Nanobody design against MliC from Fulvimonas soli

The target was MliC, the membrane-bound lysozyme inhibitor of c-type lysozyme from Fulvimonas soli.

Target sequence: MSAARRMPRGAALLAAVFAIAGCRHRASLEMTPSNFSECGGPNVVAHVKWRASDNPDDPISIYVSSVGQPPKLWYTGAHSGELDTGPWMSDGATLLLQDARGKVLARRTMTSTDCPPGAPVAGH

Starting nanobody, numbered sequentially along the chain: EVQLVESGGGLVQTGDSLRLSCAASGSTIGHAPAAWFRQAPGKQRELVARVGFMGSTDYADFAKVRFTISRDTAKQTVYLQMSSLRPEDTAVYYCAVVKRGRVYWGQGTQVTVSS

All structures and binding effects described here were computed, and none was measured in an experiment.

The first step made the mutation K99L in the nanobody's CDR3, where Lys99 formed salt bridges with the target's Glu38 and Asp114. The variant ranked lower than the starting design, which remained the template, the best design so far. No reliable pose emerged. Leucine cannot pair with carboxylates, so the missing positive charge was the likely cause.

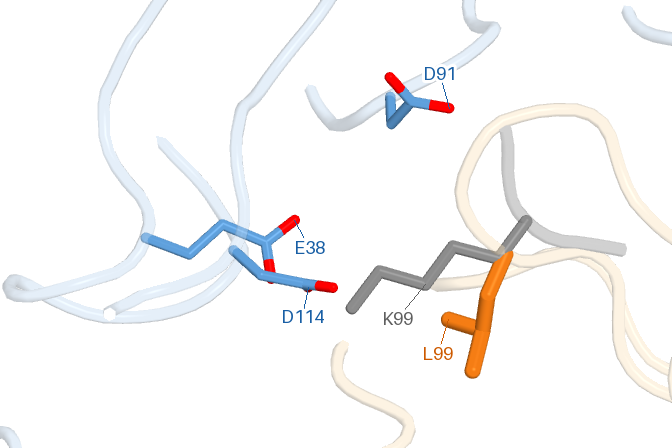
K99L overlaid on the earlier pose near Glu38, Asp91 and Asp114, with the old side chain gray, the new one orange and target residues blue. Throughout, dashed lines are the polar contacts of just the one model drawn; some don't hold up in repeat predictions, and the text doesn't count them.

The next step combined G30A in CDR1 with S56R in CDR2. Gly30 only grazed the target's Pro42 and Asn43, while Ser56 rested against its Lys72. Computed binding went down, and the complex could not be modelled with confidence. An arginine beside Lys72 may have been repelled, but the alanine could also have been responsible.

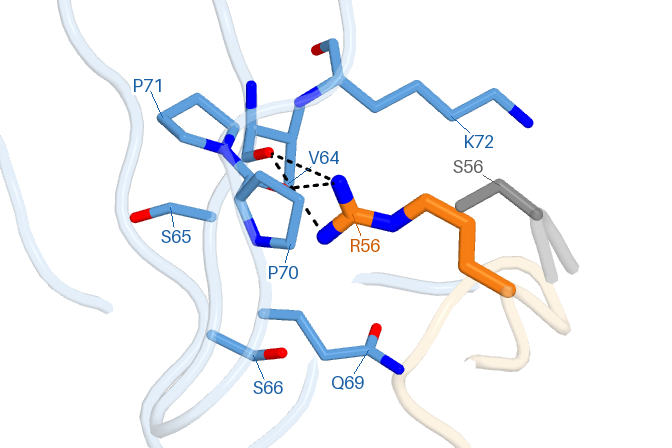
S56R beside target residues Val64, Ser66, Gln69 and Lys72.

F53H and K99R followed. In CDR2, Phe53 lay against the target's Val64, Ser66, Ser90, Gly92 and Ala93, and Lys99 still bridged to Glu38 and Asp114. This pair ranked higher and became the template. His53 hydrogen-bonded to both serines and stayed against Ala93, while Arg99 paired with Glu38 alone. The binder's Arg100 lost its salt bridges to Glu38 and Asp114, and its Ser27 lost a hydrogen bond to Asp114. Satisfying the serine hydroxyls may have offset those losses, though neither mutation was tried alone.

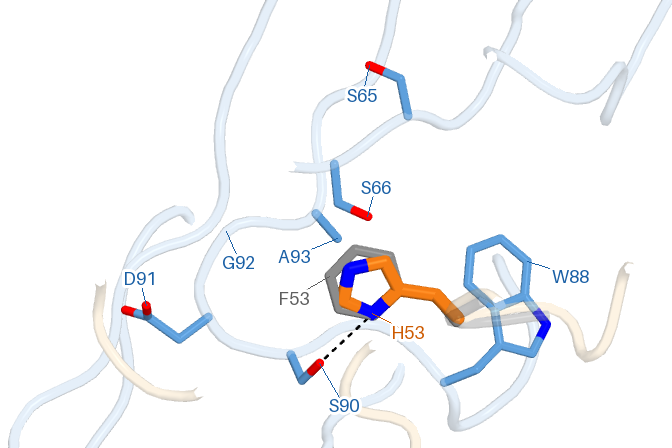
F53H among the target's Ser66, Trp88, Ser90 and Ala93.

P33Y replaced a CDR1 proline that touched the target's Gln69. The design ranked far lower and had no dependable pose. Tyrosine may have been too large to fit against the target loop around Gln69, and removing the proline may also have loosened CDR1.

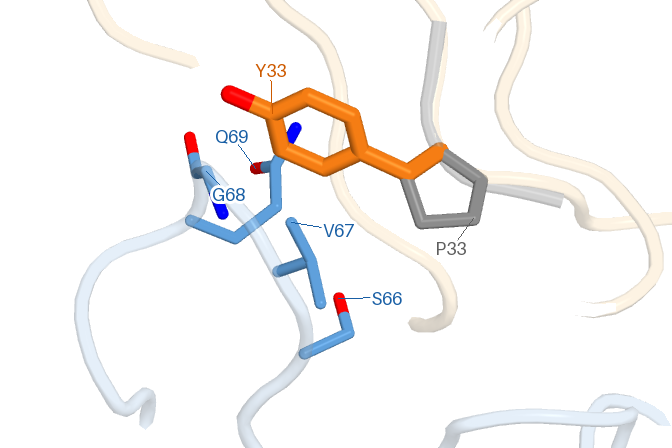
P33Y superimposed on the earlier pose, next to the target's Val67, Gly68 and Gln69.

T28V and R50W came together. Thr28 in CDR1 sat against the target's Pro42, and Arg50 in CDR2 hydrogen-bonded to the backbone of Gly68 while leaning on Gln69. Computed binding fell sharply, leaving no trustworthy complex to inspect. Valine is close to threonine in size, so the bulky, rigid tryptophan was the stronger suspect, but the step did not separate them.

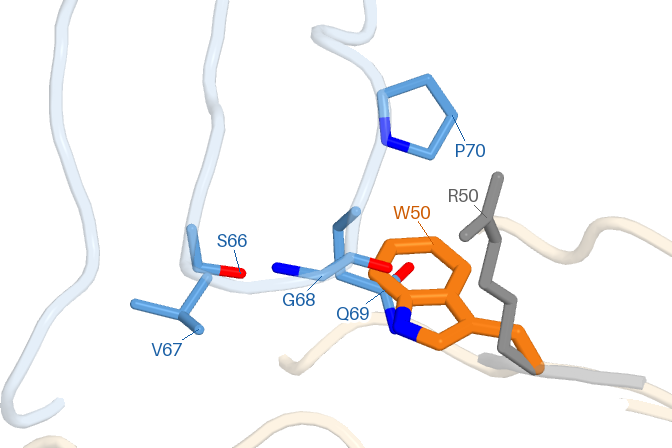
R50W superimposed on the earlier pose, by the target's Gly68, Gln69 and Pro70.

Another step paired H31F with H53M. His31 in CDR1 touched the target's Asn43 and Trp88 and made a backbone hydrogen bond to Asn43; His53 held the bonds to Ser66 and Ser90. Computed binding went up, and both mutations were carried forward. Phe31 kept the old contacts and added Pro87. Met53 gave up the serines to lie against Val64, Trp88 and Ala93, with its backbone bonded to Gln69. Better nonpolar coverage around Trp88 was a plausible reason, and either residue could have supplied it.

The binder's other residues shifted too. Val98 met the target's Val67, and Arg100 regained its salt bridge to Glu38 but lost a backbone bond to Asp91. Arg50 no longer leaned on Gln69, and Val51 lost its backbone bond to that residue.

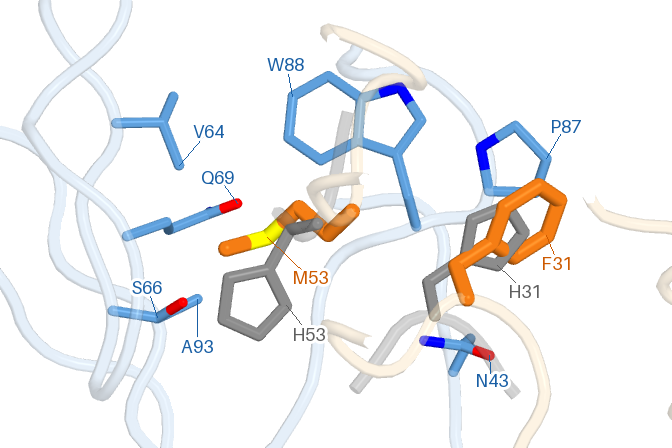
H31F and H53M with target residues Asn43, Val64, Gln69, Pro87, Trp88 and Ala93.

R50H was then tried alone, at a point when Arg50 only brushed the target's Gly68 and Pro70. The variant ranked higher and took over as the template. His50 hydrogen-bonded to the Gly68 backbone. The binder's Pro33 now also met Gly68 and its Met53 settled against Gln69, although Ser56 slipped off Lys72. A compact hydrogen-bonding ring probably let this target loop sit closer than the long arginine had.

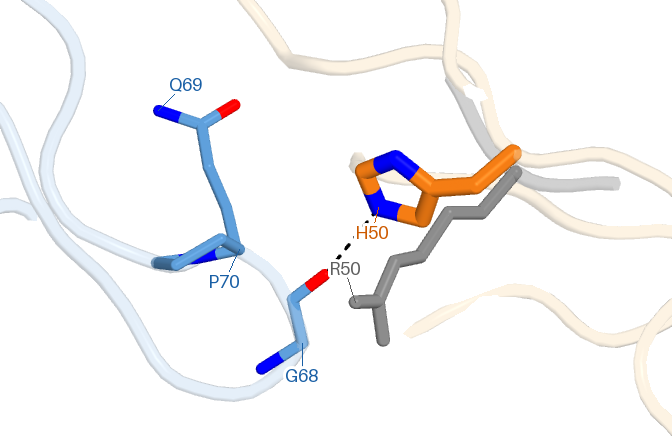
R50H facing the target's Gly68, Gln69 and Pro70.

R100Q changed a CDR3 arginine that formed salt bridges with the target's Glu38 and Asp91, lay against Asp91 and Asp114, and hydrogen-bonded to the side chain and backbone of Ser112. Computed binding went down. Gln100 bonded to Glu38 and Asp114 and still touched Asp91, but the salt bridges and the Ser112 bonds were gone. Neutral hydrogen bonds seemed a poor substitute for a positive charge in so acidic a patch.

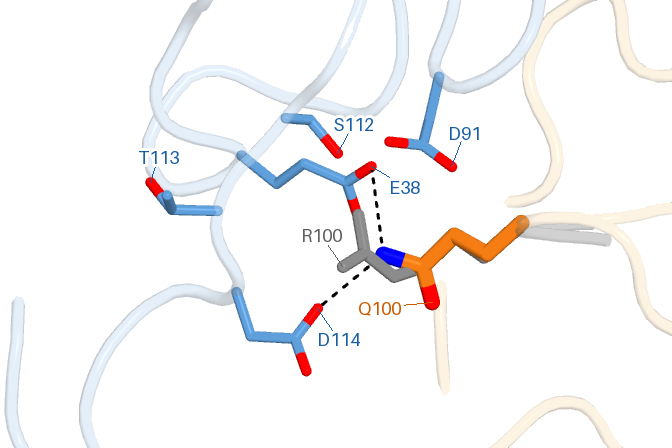
R100Q among the target's Glu38, Asp91, Ser112 and Asp114.

F31I was combined with V98D. Phe31 covered the target's Asn43, Pro87 and Trp88, and Val98 in CDR3 touched Val67 and Gly68. The pair ranked far below the template, with no credible pose. Either could have done the harm: isoleucine lacks the flat ring that lay against Trp88, and aspartate would put a charge against nonpolar Val67.

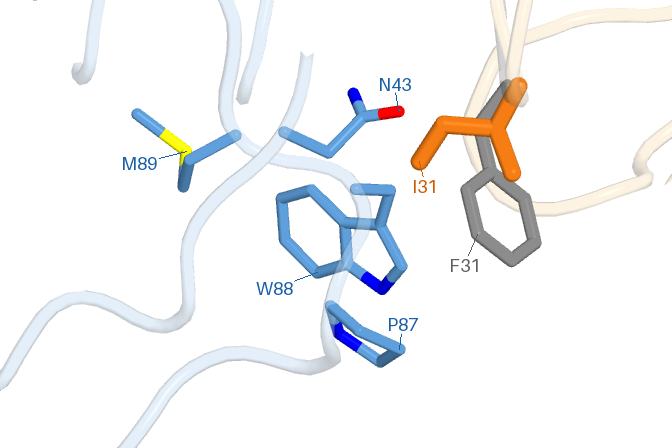
F31I overlaid on the earlier pose, near the target's Asn43, Pro87 and Trp88.

S56L altered a serine that by now made only glancing contact with the target's Lys72. Computed binding was essentially unchanged, and the template kept its serine. Leu56 lay against Lys72, while the binder's Arg100 lost its bond to the Ser112 backbone. The position evidently had room for a larger neutral side chain, but the added contact brought no net gain.

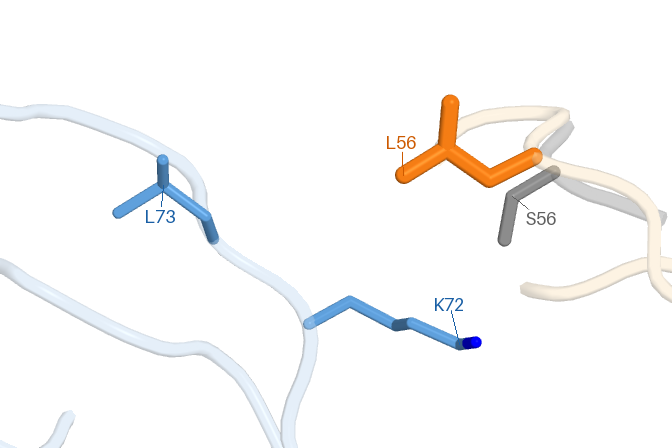
S56L beside the target's Lys72 and Leu73.

In CDR1, I29P replaced an isoleucine that hardly reached the target's Pro42. A large drop in computed binding followed. Pro29 touched Pro42 and Ser90, and the binder's Arg100 gained a salt bridge to Asp114. However, Thr28 came off Pro42, and Phe31 lost its backbone bond to Asn43. Proline's constrained backbone probably reshaped the loop and displaced its neighbours.

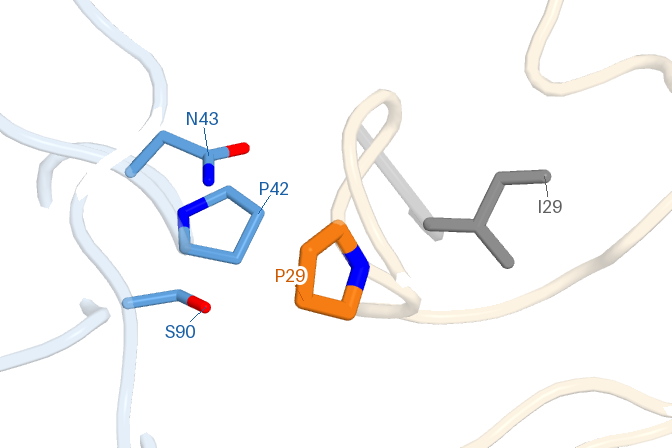
I29P near the target's Pro42, Asn43 and Ser90.

V98Q swapped the valine resting on the target's Val67 and Gly68 for a longer, polar residue. It ranked lower. Gln98 hydrogen-bonded to Gln69 and the Val67 backbone, and the binder's His50 switched its bond from Gly68 to Gln69. Pro33 lost contact with Gly68, and Met53 lost its backbone bond to Gln69. The new bonds apparently came at the cost of the close fit around this loop.

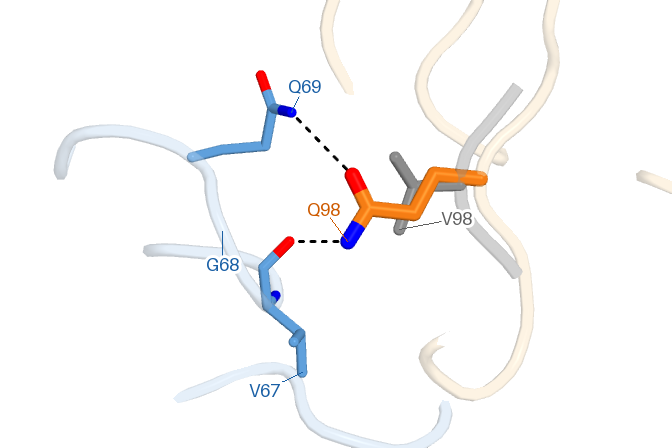
V98Q against the target's Val67, Gly68 and Gln69.

G30R and G52S changed glycines with little direct contact, Gly30 near the target's Pro42 and Asn43, and Gly52 in CDR2 near Gln69. Computed binding went down steeply. Arg30 merely skimmed Asn43, and Ser52 skimmed Lys72. The binder's Phe31 lost its backbone bond to Asn43, Pro33 left Gly68, and His50 moved from Gly68 to Gln69 and Pro70. One or both glycines may have mattered for loop shape or clearance.

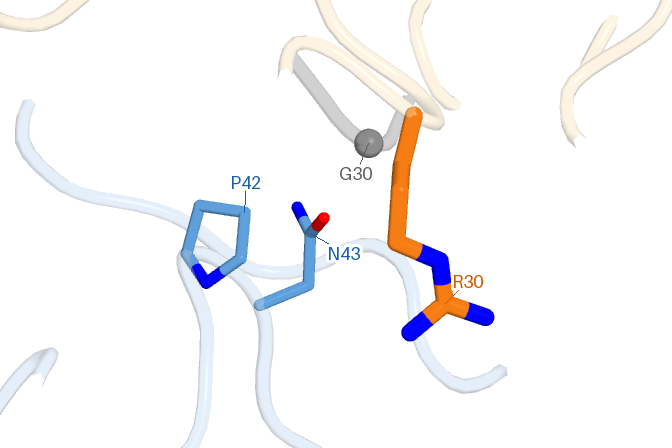
G30R next to the target's Pro42 and Asn43.

T28M came with H50S. Thr28 touched the target's Pro42, and His50 bonded to the Gly68 backbone. The result ranked below the template. Met28 simply kept the Pro42 contact, whereas Ser50 made no lasting contact at all. The binder's Pro33 lost Gly68, and its Met53 lost its hold on Gln69. Serine was probably too short to reach the loop, although an effect of the methionine could not be excluded.

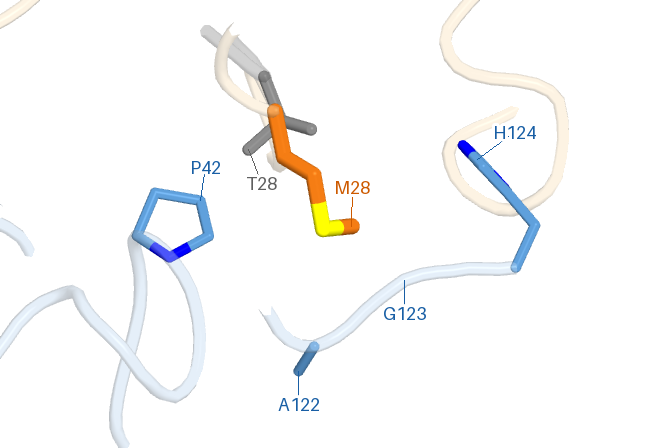
T28M with the target's Pro42, Ala122, Gly123 and His124.

M53H was tried with G101F. Met53 lay against the target's Val64, Gln69, Trp88 and Ala93, while Gly101 in CDR3 scarcely touched Val67. This combination ranked far lower. His53 hydrogen-bonded to Ser66, Ser90 and Ala93 but left Val64, Gln69 and Trp88, and Phe101 met Gly92. The binder's His50 and Ser56 gained contacts, yet Pro33 came away from both Gly68 and Gln69. Since His53 had been part of an earlier improvement, the bulk added at position 101 may have accounted for much of the drop.

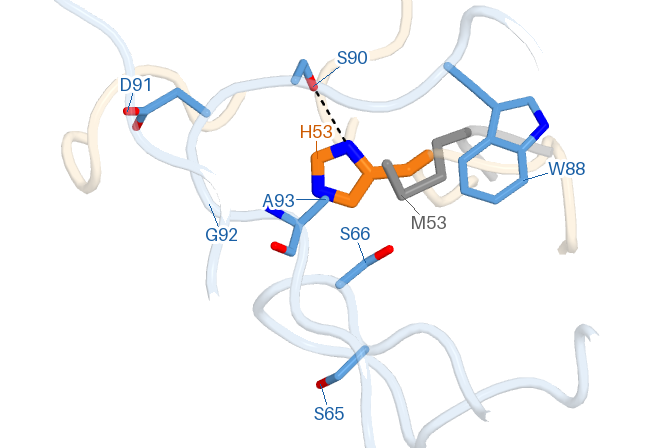
M53H surrounded by the target's Ser66, Trp88, Ser90 and Ala93.

H50I and M53Q replaced the histidine bonded to the target's Gly68 and the methionine spanning Val64, Gln69, Trp88 and Ala93. Computed binding went far down. Ile50 touched Gln69 but had no side-chain group able to hydrogen-bond, and Gln53 retained only Trp88. The binder's Ser56 returned to Lys72, while Pro33 lost Gly68 and Gln69. Both mutations gave up contacts, and either or both may have unseated the target loop.

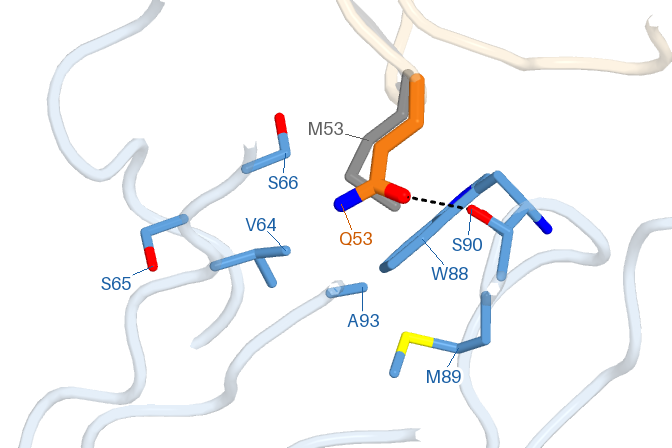
M53Q near the target's Val64, Ser66, Trp88 and Ala93.

M54L was paired with R100Y. Met54 in CDR2 nestled among the target's Val64, Lys72, Trp74 and Trp88, and Arg100 engaged Glu38, Asp91, Ser112 and Asp114. The variant ranked far lower, and its pose was too uncertain to interpret. Losing the charge at position 100 had already proved costly with glutamine. Branched leucine may also have fitted poorly by the tryptophans, but it was never tested alone.

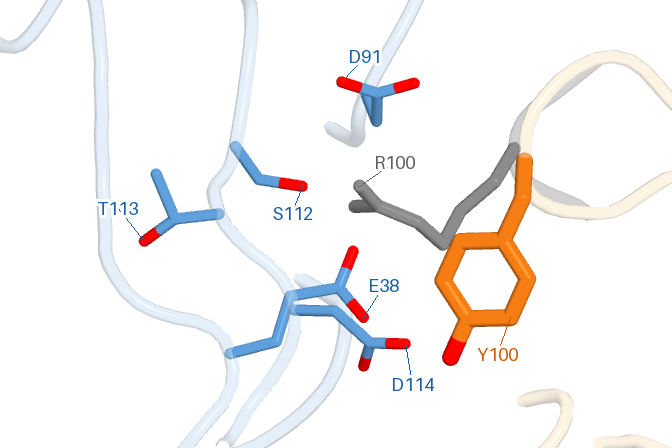
R100Y overlaid on the earlier pose, among the target's Glu38, Asp91, Ser112 and Asp114.

T28I and G52Y changed the threonine on the target's Pro42 and the glycine just within reach of Gln69. Computed binding declined. Ile28 kept the Pro42 contact, Tyr52 spread over Gln69, Pro70 and Lys72, and the binder's Arg100 gained a salt bridge to Asp114. Against that, Pro33 and His50 lost Gly68, and Met53 lost its backbone bond to Gln69. The tyrosine probably nudged the target loop out of place, though its effect was not isolated.

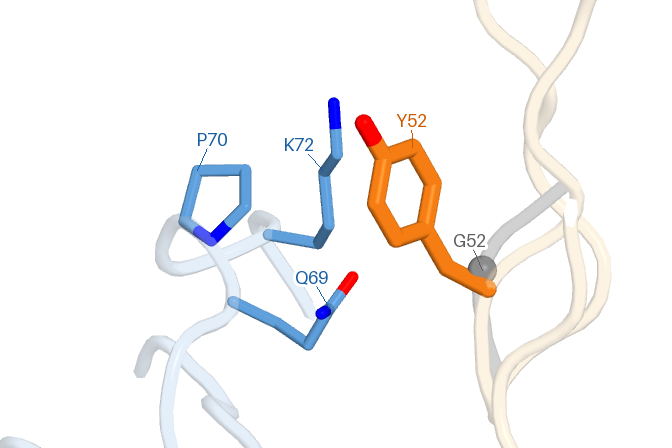
G52Y alongside the target's Gln69, Pro70 and Lys72.

The best design overall was the template established by R50H, carrying H31F, R50H, F53M and K99R relative to the start. It ranked far higher than the starting nanobody, and its interface was predicted with confidence.

Final sequence: EVQLVESGGGLVQTGDSLRLSCAASGSTIGFAPAAWFRQAPGKQRELVAHVGMMGSTDYADFAKVRFTISRDTAKQTVYLQMSSLRPEDTAVYYCAVVRRGRVYWGQGTQVTVSS

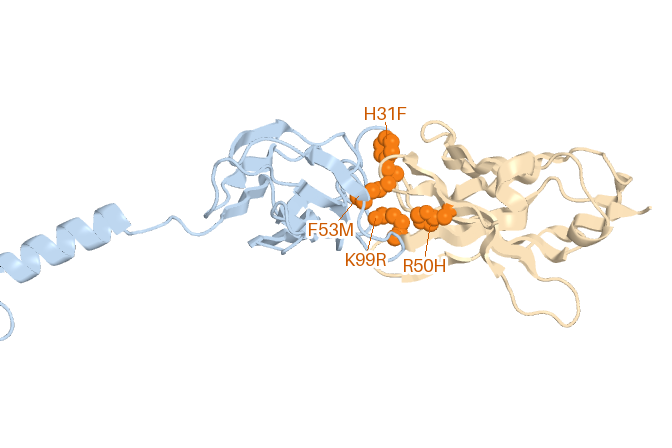
The final complex, with the target pale blue, the binder pale orange and side chains that differ from the start shown as orange spheres.

The predictions favored nonpolar coverage of the target's surface around Val64, Trp74, Pro87, Trp88 and Ala93, supplied by an aromatic ring at binder position 31 and flexible methionines at 53 and 54, although none of these was tested singly. They also favored positive charge at binder positions 99 and 100, facing the acidic patch of Glu38, Asp91 and Asp114; removing either charge lowered computed binding. At the edges, the binder's Asp58 paired with Lys72 and its Thr28 touched Pro42, with no replacement for the threonine appearing in a better design.

The target loop from Val67 to Gln69 appeared to need a close fit from compact binder residues: a hydrogen-bonding histidine at 50, proline at 33 and nonpolar valine at 98. The predictions argued against bulk at 33, proline at 29 and polar residues at 98, and, less certainly because the mutations came in pairs, against replacing the glycines at 30, 52 and 101. Added contacts repeatedly failed to help when they came with a loss of the binder's hold on Gly68 or of its backbone bond to Asn43.